Interviewer: What surface does this 71-residue minibinder cover on its target, an LTXXQ motif family protein from Anaerospora hongkongensis?

The target is: MLVCLALLACTAVLAKSPDLWQITPEQKQSMQITLQKANEQIRQIKENDPHPAGAIHRRDEAKAIQSVRLTAIQEILNTMPPQQQTAWSEFLTQGKENRKSLMQELNLSQQQKLKLLSILENAKAAAWEAAADPALTVEDIQKHLRQQNQLAASQIRTILKPNQLNKYDNWKQNHGKIFWLL

The starting binder is: DDDDDLDDDDLDDFLSDDNWDKFSKETYVLAYLIYLLMQSSGSVISGDGDDFDDFMAWLDRFFPRVLGASS

Modelled complex:
């Protein structure tokens, strides 16, 4: 009885707060500062890396950029209320399960896996640059992301064999259009 | 040309579950941040049923809403 009332009250409160997923102006400012700092660090990595004859140089640069991004992400997540952090953790788990499901369906060769990783890295890097750019409006970011999603989808189709394309299309119908976010 | 010098140990590292997990963490956090930015601006996520609309619908499907297990 009391548990049911507490659950109903909790349900009513959260249902009345559709902006639970919205950020405060203070969170937005902190997030933008963190993204701008990370973007500057990435620009310095790219400018200071005498580029790039070998895959080893590209790997070292990619790992350095990845470390900067992961650090920025952790800083942002640490400022979030525990409820948002819990939702975030569940989202990551579902994304990992989706990736594993797709990889099991496609049974890609090693060459196909490398090409897929490159396509997804390029889409992610473009999305990160747009999100971190303070000169872009939300509308500009939206347009940019649509273009990158279309490009990644087109590129993924070029690396798949016909039977894999059929499996990919079926998988997308059941899981949505998330292939560039794997 | 540049990828021809990648040896088997480097290839195993790139294809490892650890690298995919880090890649996925970056990607899904970025999607979450973009979603939050769009919600905070009051932007309507709208198109003519293009891939971006499907992407945003996927985000809505996989964001847990504690009391809003709304469709």
């Amino acid at each position: 009885m009391l548990v049911c009332l507490a659950l109903l009250a909790c349900t009513a409160v959260l249902a009345k707060s559709p902006d639970l997923w919205q950020i405060t102006p203070e969170q937005k400012q902190s997030m933008q500062i963190t993204l701008q700092k990370a973007n500057e660090q990435i620009r310095q990595i790219k400018e200071n890396d005498p580029h790039p004859a070998g895959a080893i140089h590209r790997r070292d640069e990619a790992k350095a950029i990845q470390s900067v991004r992961l650090t920025a992400i952790q800083e942002i997540l640490n400022t979030m209320p525990p409820q948002q952090q819990t939702a975030w953790s569940e989202f990551l788990t579902q994304g990992k399960e989706n990736r594993k499901s797709l990889m099991q369906e496609l049974n890609l060769s090693q060459q196909q896996k490398l090409k897929l990783l490159s396509i997804l890295e390029n889409a992610k890097a473009a999305a990160w640059e747009a999100a971190a750019d303070p000169a872009l409006t939300v509308e500009d970011i939206q347009k940019h992301l649509r273009q990158q999603n279309q490009l990644a989808a087109s590129q993924i189709r070029t690396i798949l064999k016909p039977n894999q394309l059929n499996k990919y299309d079926n998988w997308k119908q059941n899981h949505g259009k998330i292939f560039w976010l794997l | 040309d540049d990828d021809d010098d990648l040896d088997d140990d480097d290839l195993d590292d790139f294809l490892s579950d650890d690298n995919w997990d880090k890649f996925s963490k970056e990607t899904y956090v970025l999607a979450y941040l973009i979603y939050l930015l769009m919600q905070s601006s009051g932007s309507v996520i709208s198109g003519d049923g293009d891939d971006f609309d499907d992407f945003m619908a996927w985000l809505d499907r996989f964001f847990p809403r504690v009391l809003g297990a709304s469709s």

Designer: A broad, mostly helical surface where hydrophobic patches lie among lysines and arginines. The binder's second helix runs through the middle, flanked by its first and third. All structures and outcomes here are computed, not measured.

Interviewer: Each mutant is compared with the parent, the best binder so far. What does E26Y+R65Y do?

Designer: The modelled interaction gets weaker. In the parent, binder E26 forms a salt bridge with target K124, and binder R65 rests against target W21. The mutant cannot be placed reliably, so its contacts are unknown.

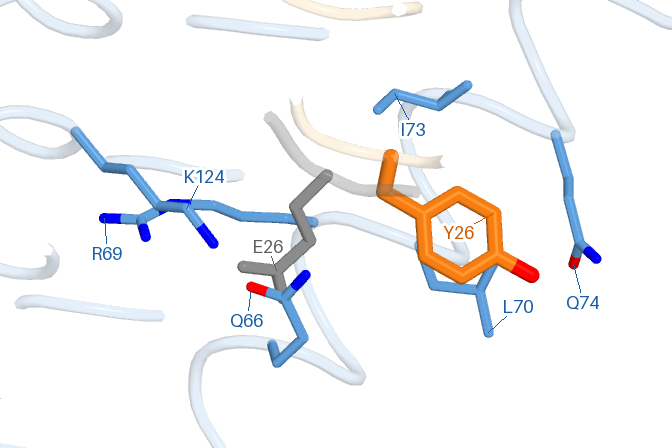
E26Y near target Q66, R69 and K124, with the old side chain gray, the new one orange and target residues blue. Throughout, dashed lines are the polar contacts of just the one model drawn; the text counts only contacts that most of the models share.

Interviewer: And L11A+L30K+D53P?

Designer: Predicted binding weakens, again without a dependable pose. The parent's L11 touches target L114, its L30 meets target A127 and W128, and its D53 pairs with target R146. Burying a lysine or putting proline in a helix could each be costly.

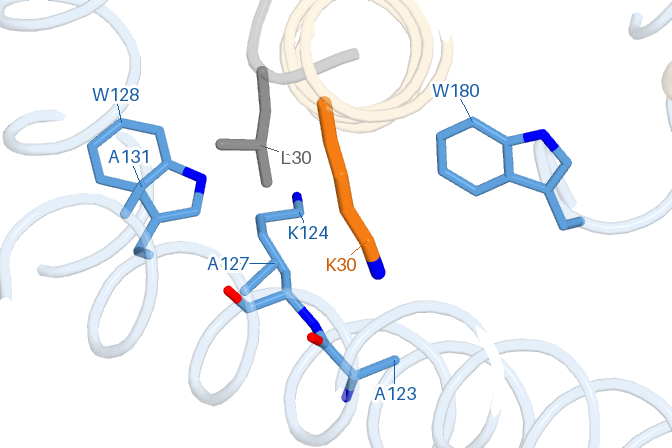
L30K beside target K124, A127 and W128.

Interviewer: What about V29G+P64A?

Designer: The modelled interaction gets much stronger, and this becomes the parent. Binder V29 sat against target I73 and W88, which glycine only grazes, while binder A64 settles against target W21. Binder E26 and S40 gain hydrogen bonds to target Q66 and the I23 backbone, respectively. Less bulk may let the central helix seat better, or losing proline may relax the third; the changes are not separated.

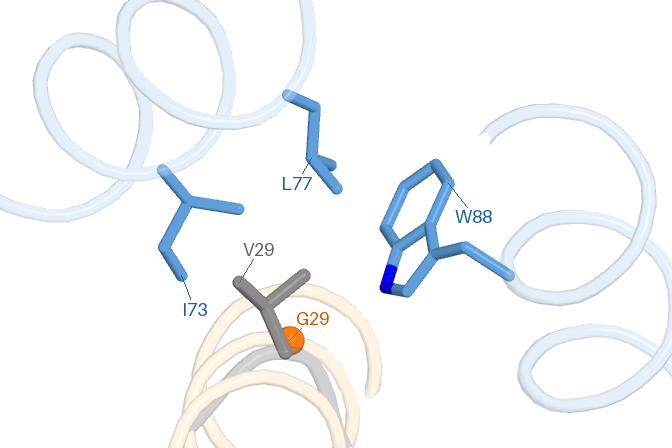
V29G facing target I73, L77 and W88.

Interviewer: How does E26R+S40G fare?

Designer: Far weaker in the model, with no trustworthy placement. The parent's E26 bridges to both target R69 and K124, so arginine there would probably be repelled. Glycine also removes the hydroxyl available to the backbone of target I23.

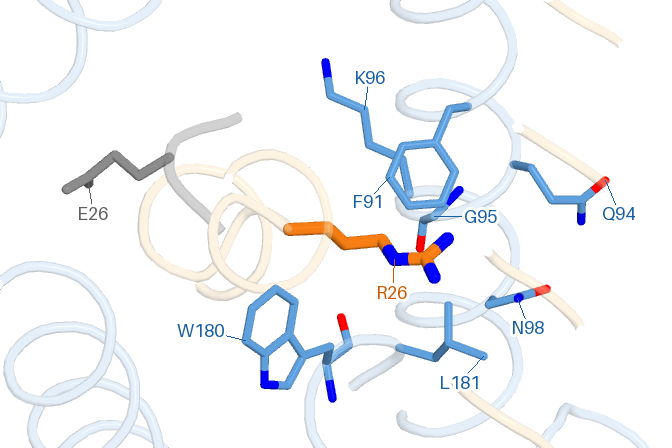
E26R, laid onto the earlier design's pose, with target F91, Q94, G95 and K96.

Interviewer: K25R+Y32P?

Designer: The modelled interaction weakens sharply. Binder K25 lay against target L70, W88 and L92, whereas arginine makes only glancing contact. Proline keeps target W88 and F91 but loses tyrosine's contact with L77 and its hydrogen bond to the Q84 backbone. It may also distort the central helix.

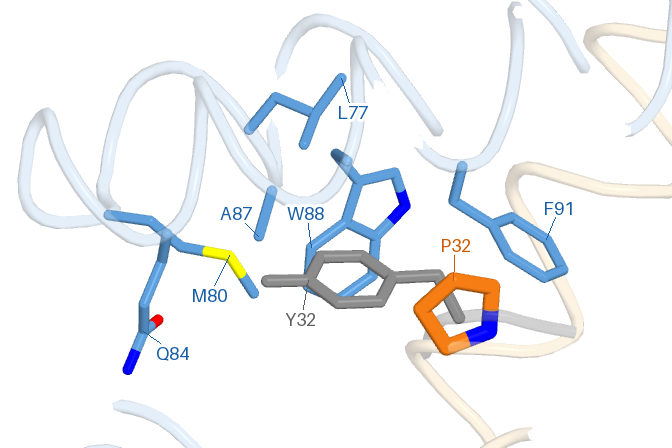
Y32P among target L77, Q84, W88 and F91.

Interviewer: What happens with K22A+M38F+W58F?

Designer: Expected binding gets weaker. Alanine largely gives up target Q66 and L70, and binder position 58 moves from target F91 and Q94 to K177 and I178. Binder F38 adds target I141, apparently too little to compensate.

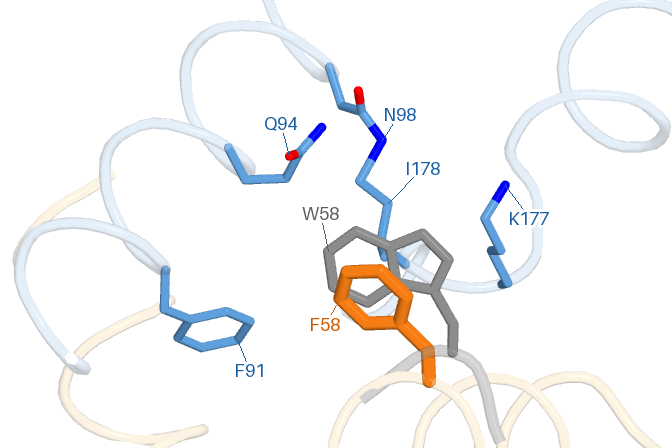
W58F with target F91, Q94, K177 and I178.

Interviewer: And E26K+S46T?

Designer: A much weaker modelled interaction, with an uncertain pose. The parent's S46 only brushes target Q142 and R146, so the likelier cause is a positive charge where glutamate paired with target R69 and K124.

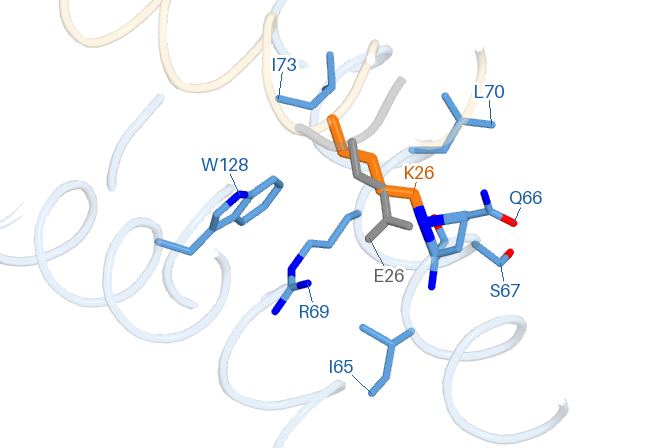
E26K near target Q66, R69 and L70.

Interviewer: What comes of S41E+F52Y?

Designer: The prediction is weaker binding. Binder E41 adds a salt bridge to target K28, and tyrosine keeps phenylalanine's contacts with target Q142, L145 and R146. Binder S40 loses its hydrogen bond, but the contacts do not clearly explain the decline.

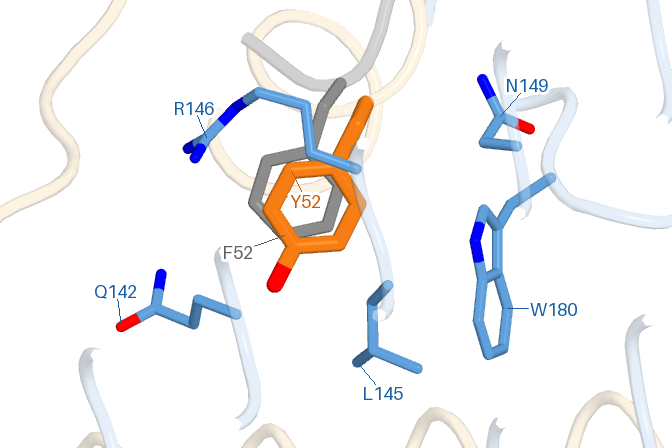
F52Y against target Q142, L145 and R146.

Interviewer: How about K25Q+F62V+V66K?

Designer: That weakens the modelled interaction. Glutamine keeps target L92 but loses L70 and W88, and valine lacks phenylalanine's steady contact with target E90, F91 and Q94. A new salt bridge from binder K66 to target E90 seems not to repay the lost packing.

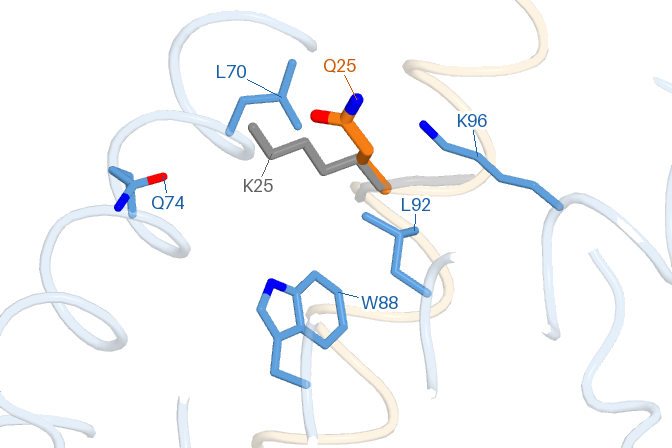
K25Q beside target L70, W88 and L92.

Interviewer: W20L+D51S?

Designer: Predicted binding gets far weaker. Binder W20 spread across target R99, L116, L117 and L120; leucine offers only a backbone hydrogen bond to R99. Serine trades a salt bridge with target K172 for a hydrogen bond to N149. Either loss could matter.

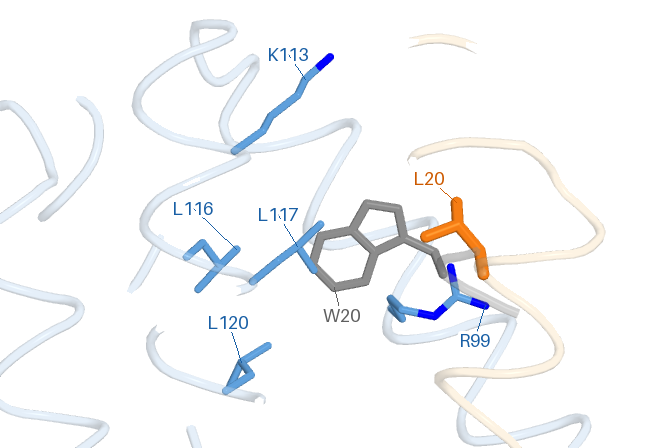
W20L near target R99, L116, L117 and L120.

Interviewer: What does F14L+E26N give?

Designer: A weaker modelled interaction. Leucine loses phenylalanine's contact with target R59. Asparagine still lies against target R69, L70 and K124, but without the salt bridges or the hydrogen bond to Q66. This suggests that binder position 26 needs charge as well as fit.

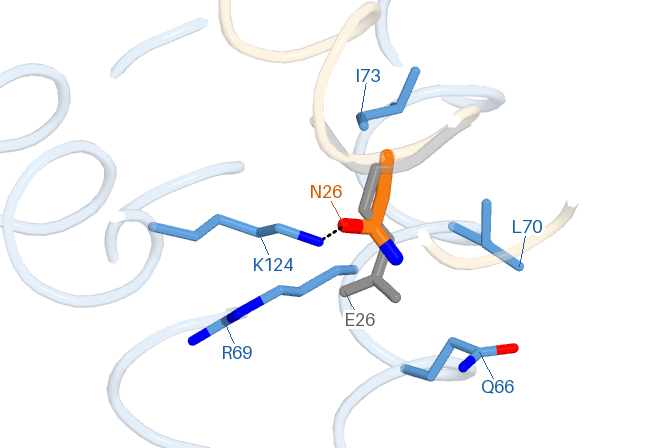
E26N among target Q66, R69, L70 and K124.

Interviewer: And Q39I+F52L+V66N?

Designer: The computed interaction weakens. Binder I39 still meets target W21, and binder L52 retains target Q142, L145 and R146, though perhaps less snugly than a ring. Asparagine largely loses valine's contacts with target A87 and E90.

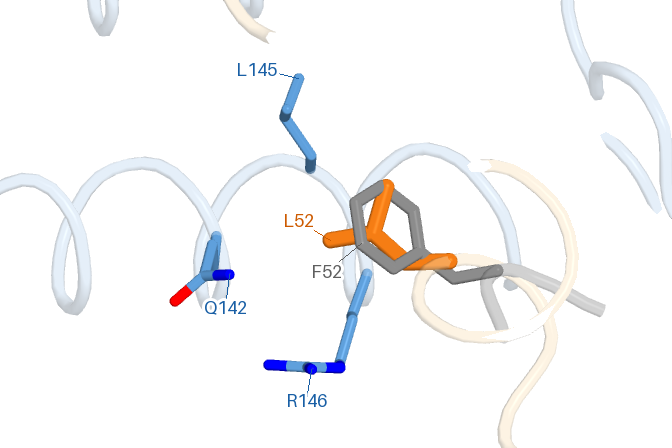
F52L facing target Q142, L145 and R146.

Interviewer: Where does L30N+S46E lead?

Designer: To much weaker predicted binding. Asparagine makes hydrogen bonds to target W128 and the L182 backbone but loses A127, while glutamate finds no steady partner. As with L30K, a polar group may be poorly suited to this hydrophobic patch, although neither change appears alone.

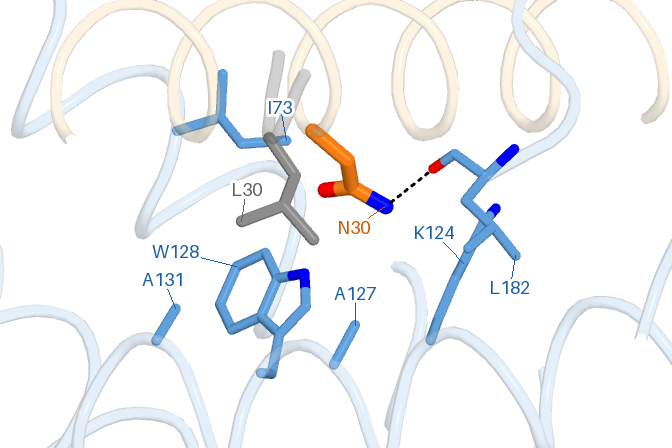
L30N beside target A127, W128 and L182.

Interviewer: What about D2E+N19D+F63L?

Designer: The modelled interaction gets weaker. Binder position 2 stays without steady contact. Binder D19 gains a salt bridge to target K63, but binder D13 and D10 lose theirs to target K63 and R59. Leucine keeps target W21 and A87 while giving up F91.

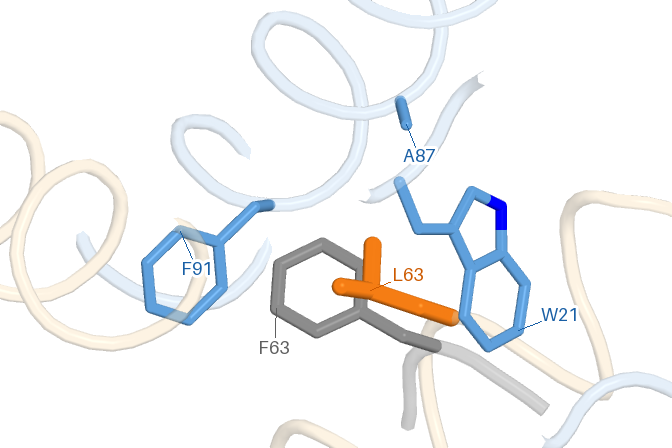
F63L with target W21, A87 and F91.

Interviewer: And D3F+N19F+S24T?

Designer: The modelled interaction gets stronger, making this the parent. Binder D3 touched target G54; phenylalanine nestles against target I56, H57, R58 and L114, with a backbone hydrogen bond to H57. Nearby, binder D1 gains a salt bridge and backbone pairing with target R59. Binder F19 reaches target L117 and bonds to Q66 through its own backbone. Threonine keeps the hydrogen bond to target R99 and adds G95 and K96. Anchoring the N-terminal loop plausibly helps, but no single change can take the credit.

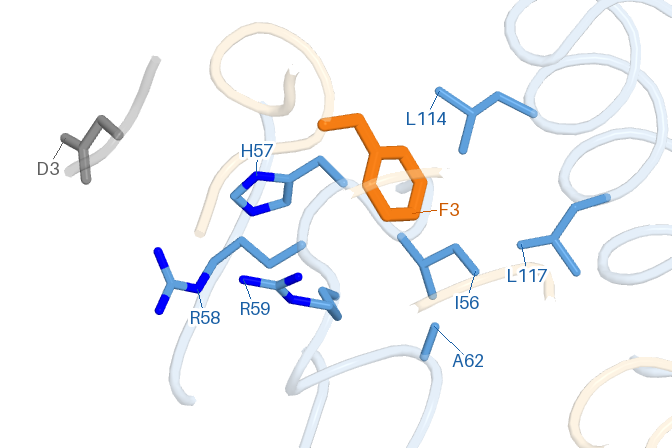
D3F, with the old binder laid onto the new pose, near target I56, H57, R58 and L114.

Interviewer: How does F19K+D50N+D51A compare?

Designer: It is predicted to bind far more weakly. Lysine loses target Q66 and L117 and sits near the like charge of target K63. The other changes remove salt bridges to target R146 and K172, and binder D1 lets go of target R59.

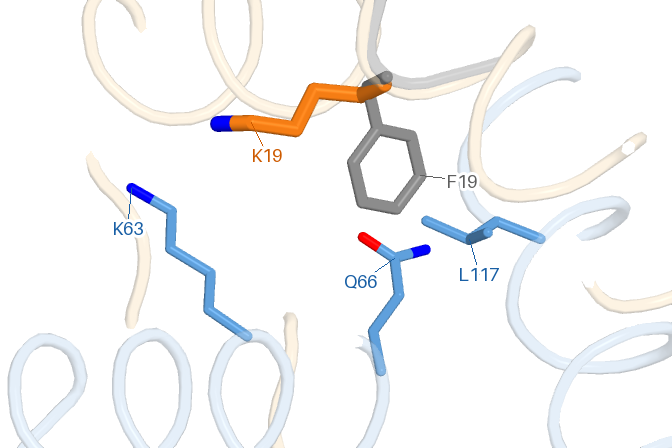
F19K near target K63, Q66 and L117.

Interviewer: L6E+F23L?

Designer: Modelled binding weakens. Glutamate only skims target R59, where leucine rested, and binder D1 loses its hold there too. Binder L23 scarcely reaches target L117, L120 and K124, suggesting that the larger ring fills this space better.

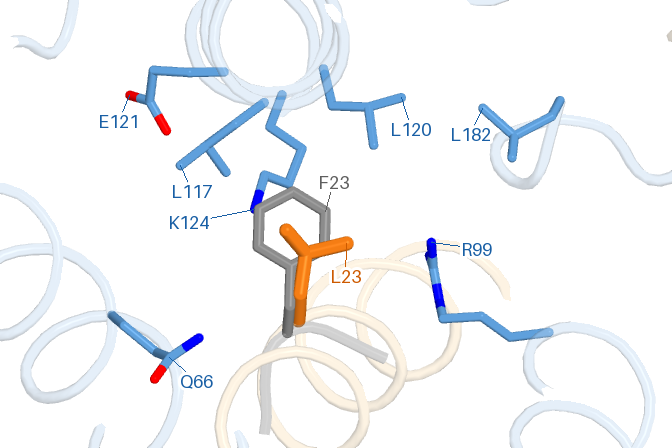
F23L beside target L117, L120 and K124.

Interviewer: Which design comes out best overall?

Designer: The one carrying V29G+P64A and D3F+N19F+S24T. Its modelled interaction is much stronger than the starting binder's, and its interface is confidently predicted.

Its sequence is: DDFDDLDDDDLDDFLSDDFWDKFTKETYGLAYLIYLLMQSSGSVISGDGDDFDDFMAWLDRFFARVLGASS

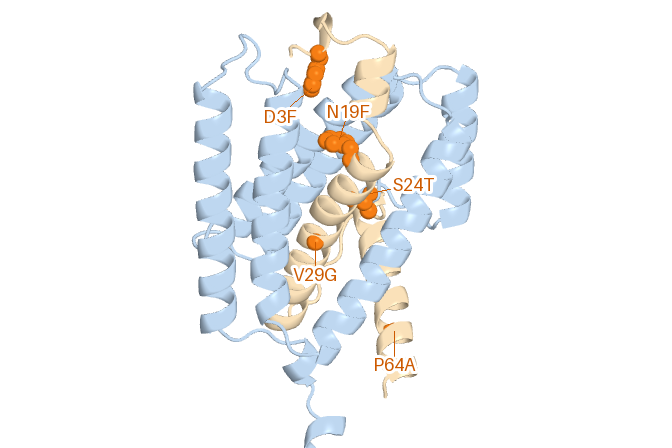
The final complex, with the target pale blue, the binder pale orange and side chains that differ from the start as orange spheres.

Interviewer: So what does this target want from a binder?

Designer: Because the changes come in groups, each preference is an inference. The predictions favor acidic residues facing the target's positive ones: binder E26 at target R69 and K124, binder D50 and D53 at target R146, and binder D51 at target K172. They favor aromatics at binder positions 3, 19, 20 and 23, around target L114, L117 and L120, and at binder positions 32, 58, 62 and 63, around target F91. Elsewhere in the binder they favor leucine at 30, lysine at 25, phenylalanine at 52, and glycine at 29 together with alanine at 64.

They disfavor removing or reversing the charge at binder position 26, polar side chains at 30, new prolines in helices, and shrinking the interface aromatics. An extra salt bridge or hydrogen bond is no assurance of stronger predicted binding when existing contacts are given up.